Researcher: The target is a tail assembly chaperone, or possibly one domain of it: MTNILKQFDTVGASNQGAWLHLQLPDNGGPAYLDEAQKKPLRLKIKGPDSDEWTAFQRKAAKKNQDELEEDDNASVDADLFARMTLDTENIPDESGEGTRGKSYDELYQLYLDYKDIRIQALRFVLKRSNFTQPQQSG

The starting minibinder is: SSIILTFVRGTYKAEYLYYKFGKNDPEAAELLSKIEEVAERILDILSEDDDSEDYDDKLDDAFDEFYRLVEAFYELVERAQ

The predicted pose of the binder on its target:
């Protein structure tokens, strides 16, 4: 019998991350690279209960107390989501001929350049239910 | 400062405190519901073009309401302890 206490391990679920299937901005429909809908545009994002989210938030709170304010919220938000994104699937690179990897620099530029993607990521992580259970095989 | 970090933190902390201390209190449930409603409104504003004349004012007003509700929630939970 599976230990019911595992359902309360939100830190473990957040550390594993969950897949966000990006939506098209004009109709809210799921985004694909192909007409056959076999290549979804997806981002795997750690949840806010994860260790890295907690560390990033602690660092940001200390900076606000000790340093001058920075006005570039897009840059800070892109930094956050680039650090929290574990994987990508079918995300086009700048040329459109290939796909982006999961390096910090590629992810930072993605989130910096595309406000709609940042907002989708924000909406995704605000729903704690996206991170409450690891997905089971089969 | 990161608006996203503060916003996500406030939302998650209110949910945690509700679960730990307020889940049988109808007043706490009502405040949490209002917090969630304002959070959805903030997300809708953030999705708008940020060059509109009233974007900053709407966003500031919504964040002010959000933090006011979160503080009221913290005070309610503290009284119940």
């Amino acid at each position: 019998m599976t230990n019911i206490l595992k359902q309360f391990d939100t830190v473990g679920a957040s550390n594993q991350g969950a897949w966000l299937h990006l939506q098209l901005p004009d109709n809210g429909g799921p985004a694909y690279l192909d007409e056959a809908q076999k290549k979804p545009l997806r981002l795997k994002i750690k949840g806010p209960d994860s260790d890295e989210w907690t560390a990033f938030q602690r660092k940001a709170a200390k900076k606000n107390q000790d340093e001058l304010e920075e006005d570039d919220n897009a840059s800070v938000d892109a930094d956050l989501f680039a650090r929290m994104t574990l994987d990508t699937e079918n995300i086009p690179d700048e040329s459109g001929e290939g796909t982006r990897g999961k390096s910090y620099d590629e992810l930072y530029q993605l989130y910096l350049d595309y406000k709609d993607i940042r907002i989708q990521a924000l909406r995704f992580v605000l729903k704690r239910s996206n991170f409450t259970q690891p997905q089971q095989s089969g | 400062s990161s608006i996203i970090l503060t916003f996500v933190r406030g939302t998650y902390k209110a949910e945690y405190l509700y679960y730990k201390f307020g889940k049988n209190d109808p007043e706490a449930a009502e405040l949490l519901s209002k917090i969630e409603e304002v959070a959805e409104r903030i997300l809708d504003i953030l999705s708008e073009d940020d060059d509109s004349e009233d974007y900053d004012d709407k966003l500031d007003d919504a964040f002010d309401e959000f933090y006011r509700l979160v503080e009221a929630f913290y005070e309610l939970v503290e009284r119940a302890q």

Modeller: All structures and binding effects here are computed predictions, not experimental measurements.

Researcher: What do the binder mutations Arg9Lys and Ser47Asp do?

Modeller: They are predicted to destabilize the complex, so the starting design remains the incumbent. Arg9, in helix 1, rests against target Gln57, while Ser47, in helix 2, grazes target Ile119 and Arg123. The variant cannot be placed reliably, so its new contacts are unknown.

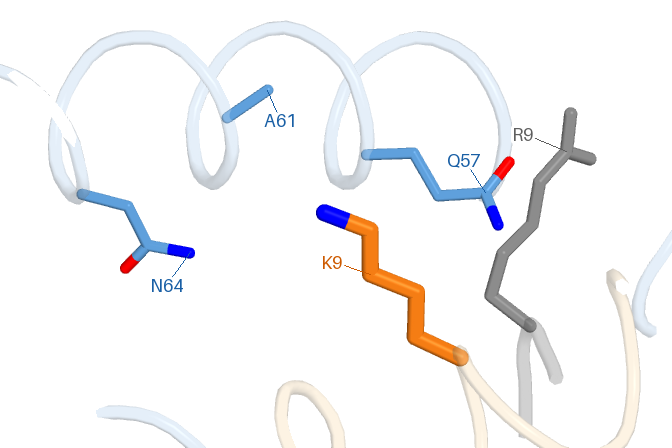
Arg9Lys near target Gln57, Ala61 and Asn64, with the old side chain gray, the new one orange and target residues blue. In every panel, a dashed line is a polar contact in that particular model; only those that persist from model to model count as bonds in the text.

Researcher: How about Ser2Thr, Leu5Phe, Tyr12Leu and Asp44Glu?

Modeller: The modelled interface deteriorates sharply, leaving no dependable pose. In the incumbent, Leu5 nestles against target Trp53, Phe56, Gln57 and Leu80, and Asp44 forms a salt bridge with target Arg123. Tyr12 hydrogen-bonds to the target backbone at Val125, which a leucine side chain cannot do. No single mutation can be blamed.

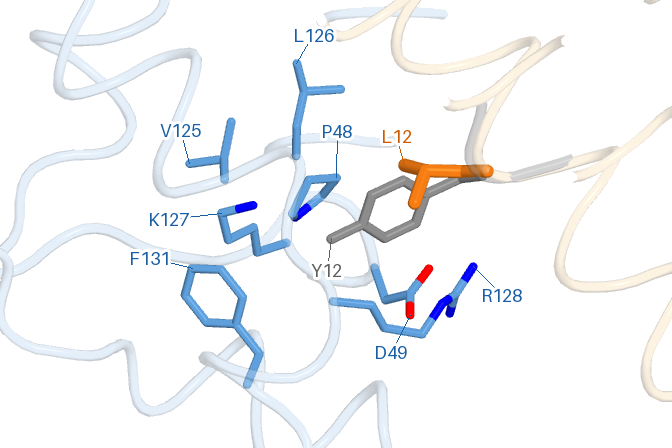
Tyr12Leu, overlaid on the earlier pose, near target Pro48, Val125 and Arg128.

Researcher: And Tyr16Arg with Asp50Glu?

Modeller: The pair is predicted to destabilize the complex, and its placement is uncertain. Tyr16 brushes target Arg128, and Asp50, in a binder loop, brushes target Lys115. A second arginine near Arg128 might be repelled.

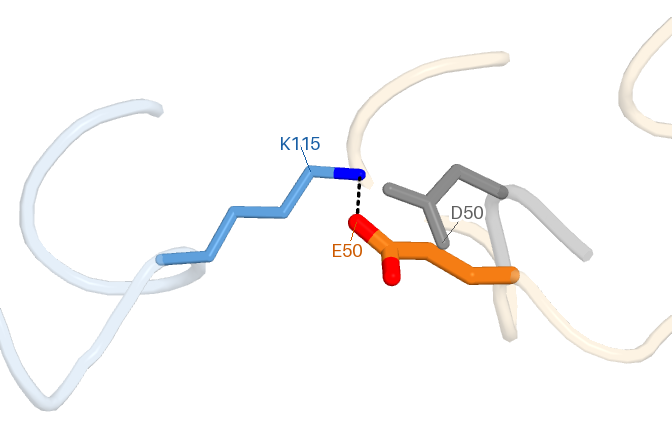
Asp50Glu beside target Lys115.

Researcher: What happens with Ser2Asp and Glu15Tyr?

Modeller: The modelled interface deteriorates badly. Ser2, near the binder's N-terminus, has no stable contact, but Glu15 forms a salt bridge with target Arg128. Removing that charge may matter, though no reliable pose confirms it.

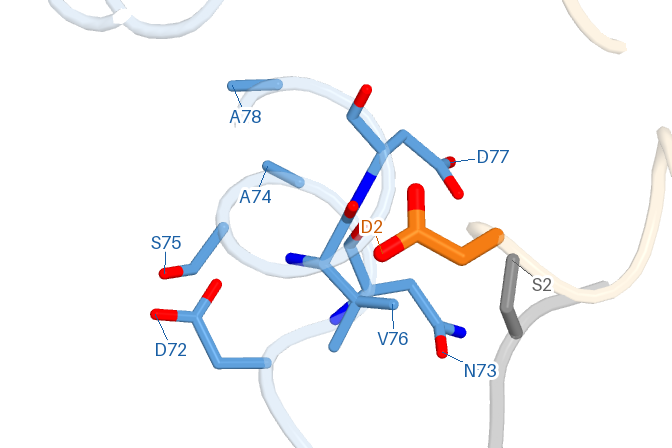
Ser2Asp, overlaid on the earlier pose, near target Asn73, Val76 and Asp77.

Researcher: Next come Glu15Asp, Leu43His, Glu48Gln and Tyr55Leu.

Modeller: These are predicted to destabilize the complex greatly, with no trustworthy pose. Leu43 lies against target Leu122, Arg123 and Leu126, a largely greasy patch that may suit polar histidine poorly. Aspartate also shortens the reach from binder position 15. Glu48 and Tyr55 both neighbour target Lys115. The effects cannot be separated.

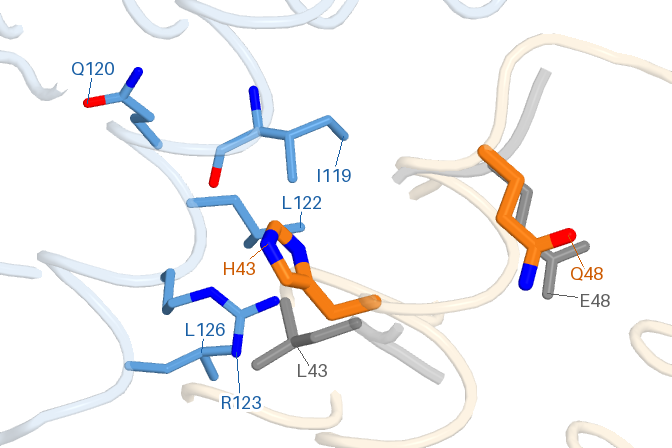
Leu43His and Glu48Gln, overlaid on the earlier pose, with target Leu122, Arg123 and Leu126.

Researcher: What about Glu48Met, in the loop after helix 2?

Modeller: The modelled interface improves, and this becomes the incumbent. Both glutamate and methionine hydrogen-bond to target Lys115 through their backbone, so the contacts do not explain the gain.

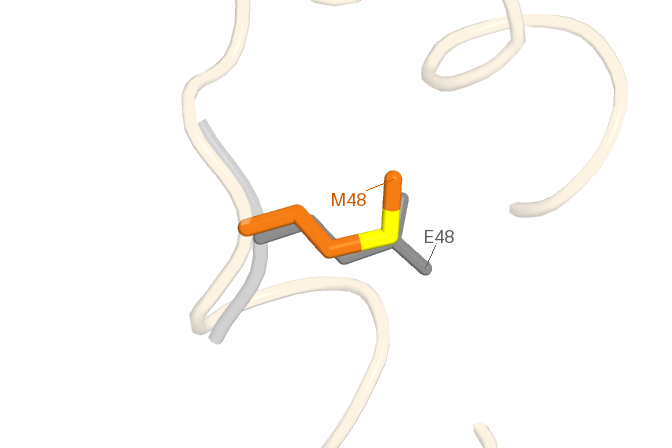
Glu48Met, with no target residue close enough to draw.

Researcher: How does Tyr19Asp in helix 1 fare?

Modeller: It is predicted to destabilize the complex. Tyr19 has no consistent target contact and the variant has no settled pose, so the cause is unclear.

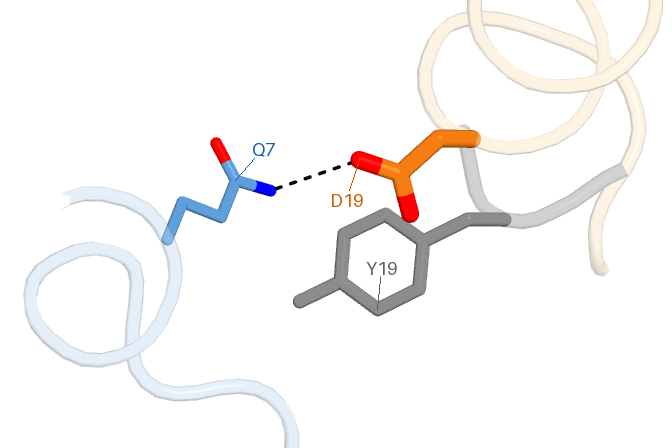
Tyr19Asp with target Gln7.

Researcher: And Tyr12Arg together with Lys58Leu?

Modeller: The modelled interface deteriorates severely, and the binder cannot be positioned confidently. Lys58, in helix 3, makes no lasting target contact. Tyr12 touches target Pro48, Asp49, Leu126 and Arg128, making its replacement the likelier cause.

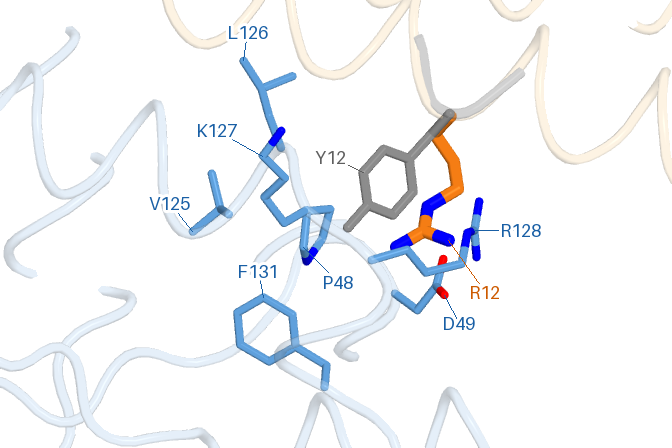
Tyr12Arg, overlaid on the earlier pose, near target Pro48, Asp49 and Arg128.

Researcher: What does Glu15Asp with Leu43Val give?

Modeller: A large deterioration of the modelled interface, without a reliable pose. Both side chains lose a carbon, one at the salt bridge to target Arg128, the other against target Leu122, Arg123 and Leu126. This round cannot apportion the loss.

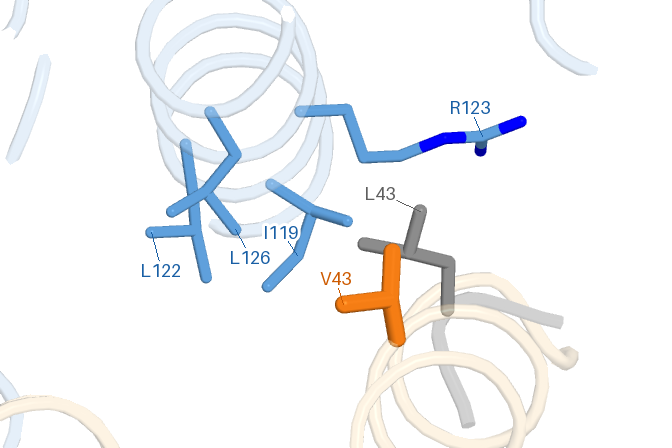
Leu43Val near target Ile119, Leu122, Arg123 and Leu126.

Researcher: How about Ser2Lys and Leu5Phe?

Modeller: They are predicted to destabilize the complex strongly, and placement is again doubtful. In this incumbent, Ser2 touches target Val76 and hydrogen-bonds to Asp77, while Leu5 meets target Phe56 and Leu80. Phenylalanine may be too bulky there, but both its appearances come with other mutations.

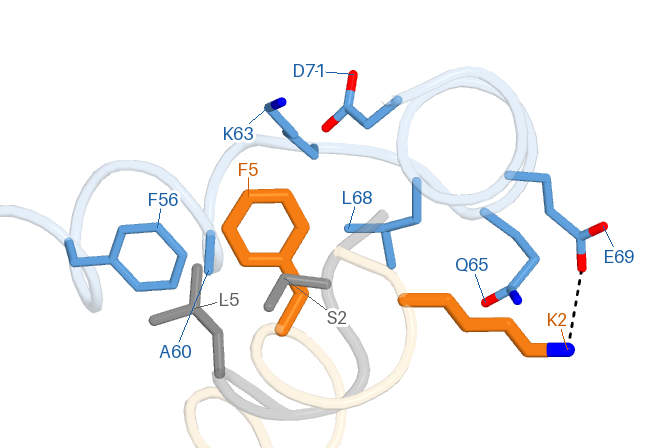
Leu5Phe and Ser2Lys, with target residues including Phe56, Ala60 and Lys63.

Researcher: What does Tyr12Arg do by itself?

Modeller: The modelled interface deteriorates sharply, with no credible pose. This isolates binder position 12. Arginine probably cannot reproduce the ring's fit between target Pro48 and Leu126, and it brings positive charge near Arg128.

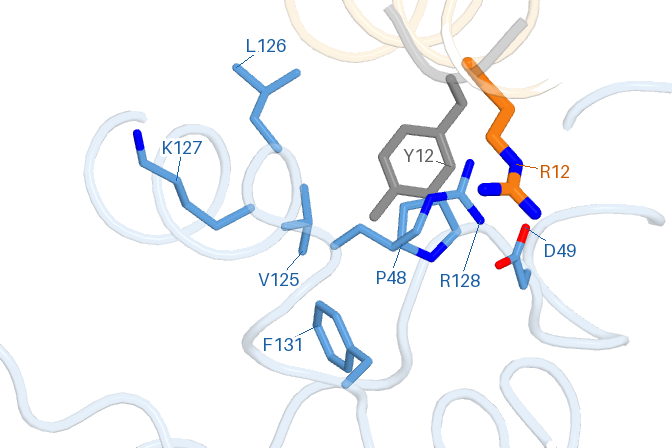
Tyr12Arg, overlaid on the earlier pose, near target Pro48, Leu126 and Arg128.

Researcher: And Tyr19Asp combined with Leu43Val?

Modeller: The combination is predicted to stabilize the complex and becomes the incumbent. Asp19 forms a salt bridge with target Arg128, while Glu15 loses its own. Val43 keeps target Leu122 and Arg123 but gives up Leu126. Binder Ser1 and Arg9 gain hydrogen bonds, and Tyr12 loses some contacts. Since Tyr19Asp alone was unfavorable, the smaller valine may allow a shift that lets Asp19 engage.

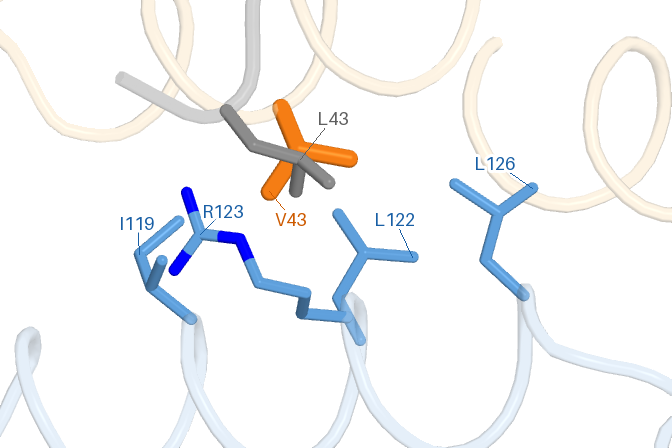
Leu43Val with target Ile119, Leu122, Arg123 and Leu126.

Researcher: What about Ser47Ala in helix 2?

Modeller: The modelled interface improves, so alanine is carried forward. Like serine, it touches target Ile119, and binder Phe7 gains contact with target Leu122. A methyl group plausibly suits isoleucine better than a hydroxyl does, and alanine also favors helices.

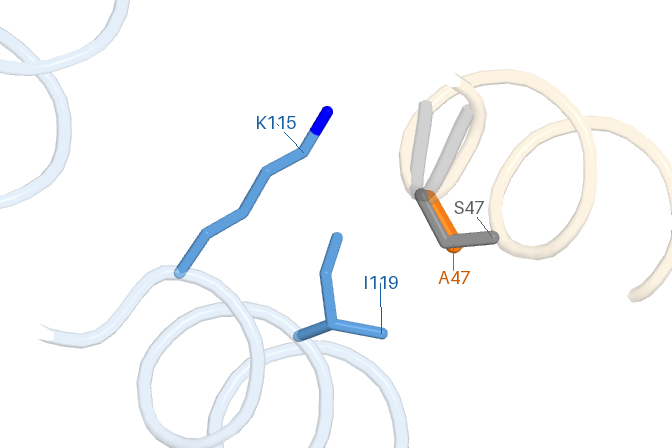
Ser47Ala beside target Lys115 and Ile119.

Researcher: How do Tyr16Phe and Asp44Phe fare?

Modeller: They are predicted to destabilize the complex substantially. Phe16 skims target Arg128 just as tyrosine does, but Phe44 forfeits the salt bridge to target Arg123 and gains no stable contact. Binder Phe7, Arg9 and Ala39 also lose packing. The missing bridge is a plausible cause, though it is not isolated.

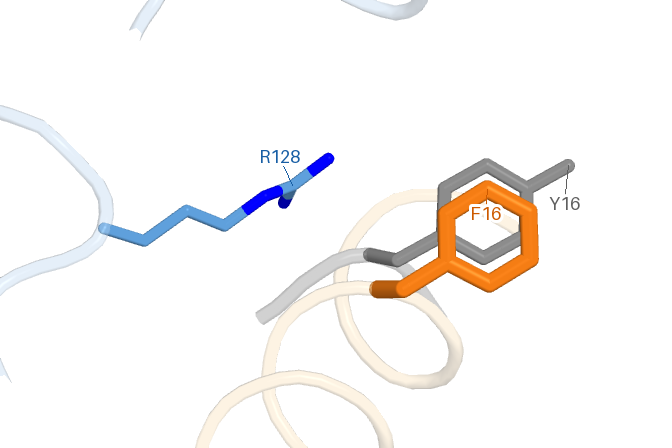
Tyr16Phe beside target Arg128.

Researcher: And Val8Trp with Ala39Tyr?

Modeller: The modelled interface deteriorates markedly, leaving the pose unresolved. Val8 fits against target Pro48, Trp53 and Leu126, and Ala39 also meets Leu126. Large rings at these close contacts probably crowd the target.

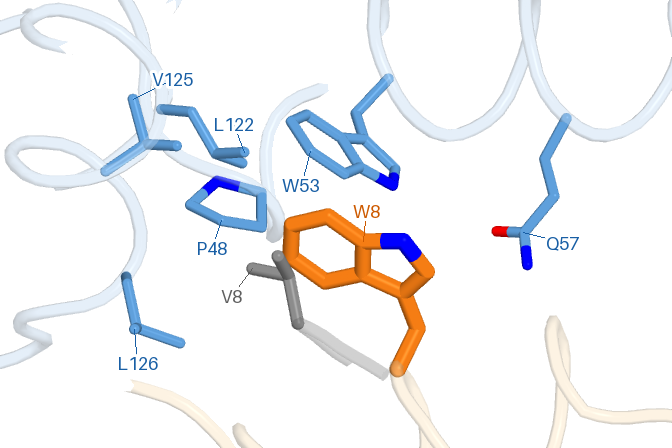
Val8Trp, overlaid on the earlier pose, near target Pro48, Trp53 and Leu126.

Researcher: What comes of Ser2Asn, Arg9Glu, Tyr16His and Glu40Asp?

Modeller: Together they are predicted to stabilize the complex, giving a new incumbent. His16 hydrogen-bonds to target Asp49 and Arg128, where tyrosine only grazed Arg128. Glu9 hydrogen-bonds to target Trp53 and Gln57, whereas arginine bonded to Pro48, Thr54 and Gln57. Asp40 trades target Arg123 and Leu126 for a salt bridge with Lys127, and Asn2 only brushes target Val76. Binder Glu15 regains its bridge to Arg128, while Val8 loses target Leu126. Better polar pairing may explain the gain, but no mutation earns sole credit.

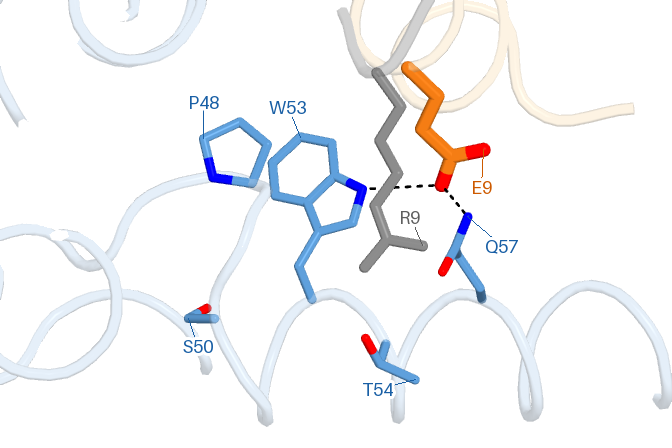
Arg9Glu near target Pro48, Trp53, Thr54 and Gln57.

Researcher: What about Ala72Glu in helix 3?

Modeller: The modelled interface is essentially unchanged, and the incumbent stays. Neither side chain consistently reaches the target. Binder Glu9 loses its hydrogen bond to target Trp53 at no evident cost.

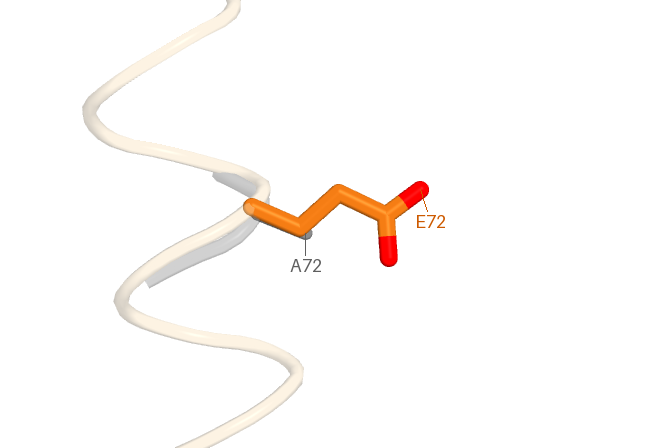
Ala72Glu, with no target residue close enough to draw.

Researcher: And His16Gln?

Modeller: It is predicted to destabilize the complex. Glutamine merely grazes target Asp49 and Arg128, losing both hydrogen bonds, and binder Glu15 loses its salt bridge. The more flexible side chain may hold this network less well.

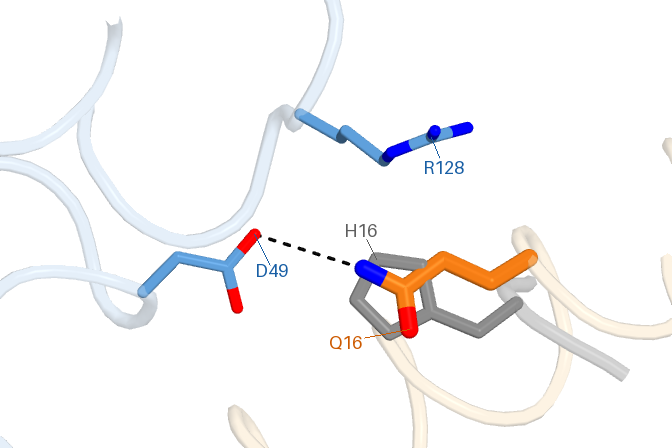
His16Gln beside target Asp49 and Arg128.

Researcher: How does His16Asn compare?

Modeller: The modelled interface holds about level, so histidine stays. Asparagine keeps the hydrogen bond to target Arg128 but not to Asp49. Set beside glutamine, that suggests the Arg128 bond matters more.

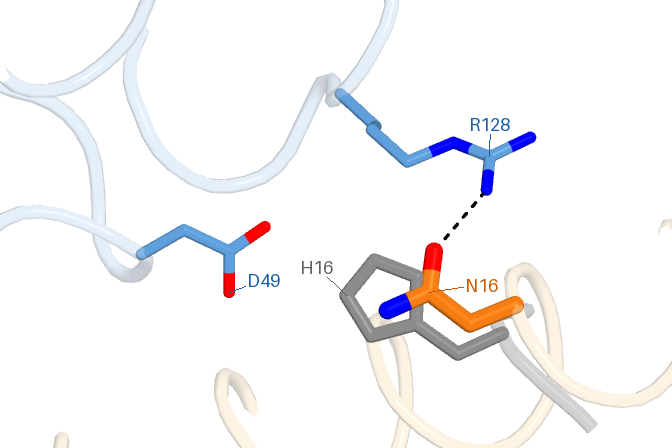
His16Asn beside target Asp49 and Arg128.

Researcher: Which design is best overall?

Modeller: The incumbent carrying Ser2Asn, Arg9Glu, Tyr16His, Tyr19Asp, Glu40Asp, Leu43Val, Ser47Ala and Glu48Met. Its interface is confidently modelled and is predicted to be far better than the starting one: SNIILTFVEGTYKAEHLYDKFGKNDPEAAELLSKIEEVADRIVDILAMDDDSEDYDDKLDDAFDEFYRLVEAFYELVERAQ

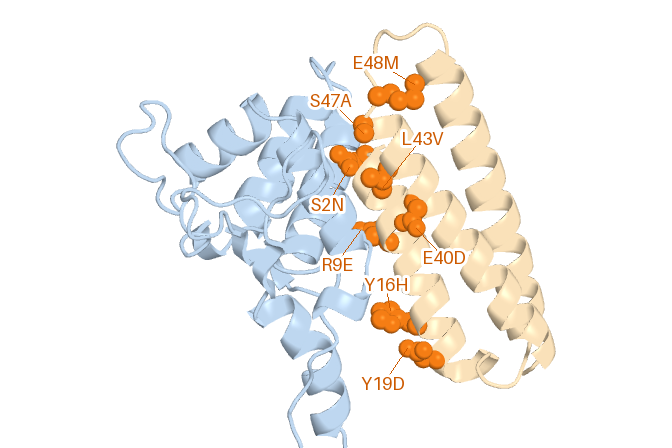
The final complex, with the target pale blue, the binder pale orange and side chains that differ from the start as orange spheres.

Researcher: So what does this target want from a binder?

Modeller: The predictions favor a snug nonpolar centre with polar edges. Binder Ile4, Leu5, Phe7, Val8 and Thr11 cover target Pro48, Trp53, Phe56, Leu122 and Leu126. Tyr12 has the clearest support, offering both a ring and a hydrogen bond. On helix 2, compact Ala39, Val43 and Ala47 meet target Leu126, Leu122 and Ile119.

Around that centre, the models favor acids facing the target's positive charges: Glu15 and Asp19 at Arg128, Asp40 at Lys127 and Asp44 at Arg123. Binder position 16 suits histidine or asparagine bonding to Arg128, and Glu9 pairs with target Trp53 and Gln57. Met48 is favored for reasons that remain unclear.

The predictions argue against replacing Tyr12 with arginine or His16 with glutamine. Bulky rings at binder positions 5, 8, 39 and 44, and changes to Glu15, also look risky, although that evidence comes only from combined mutations.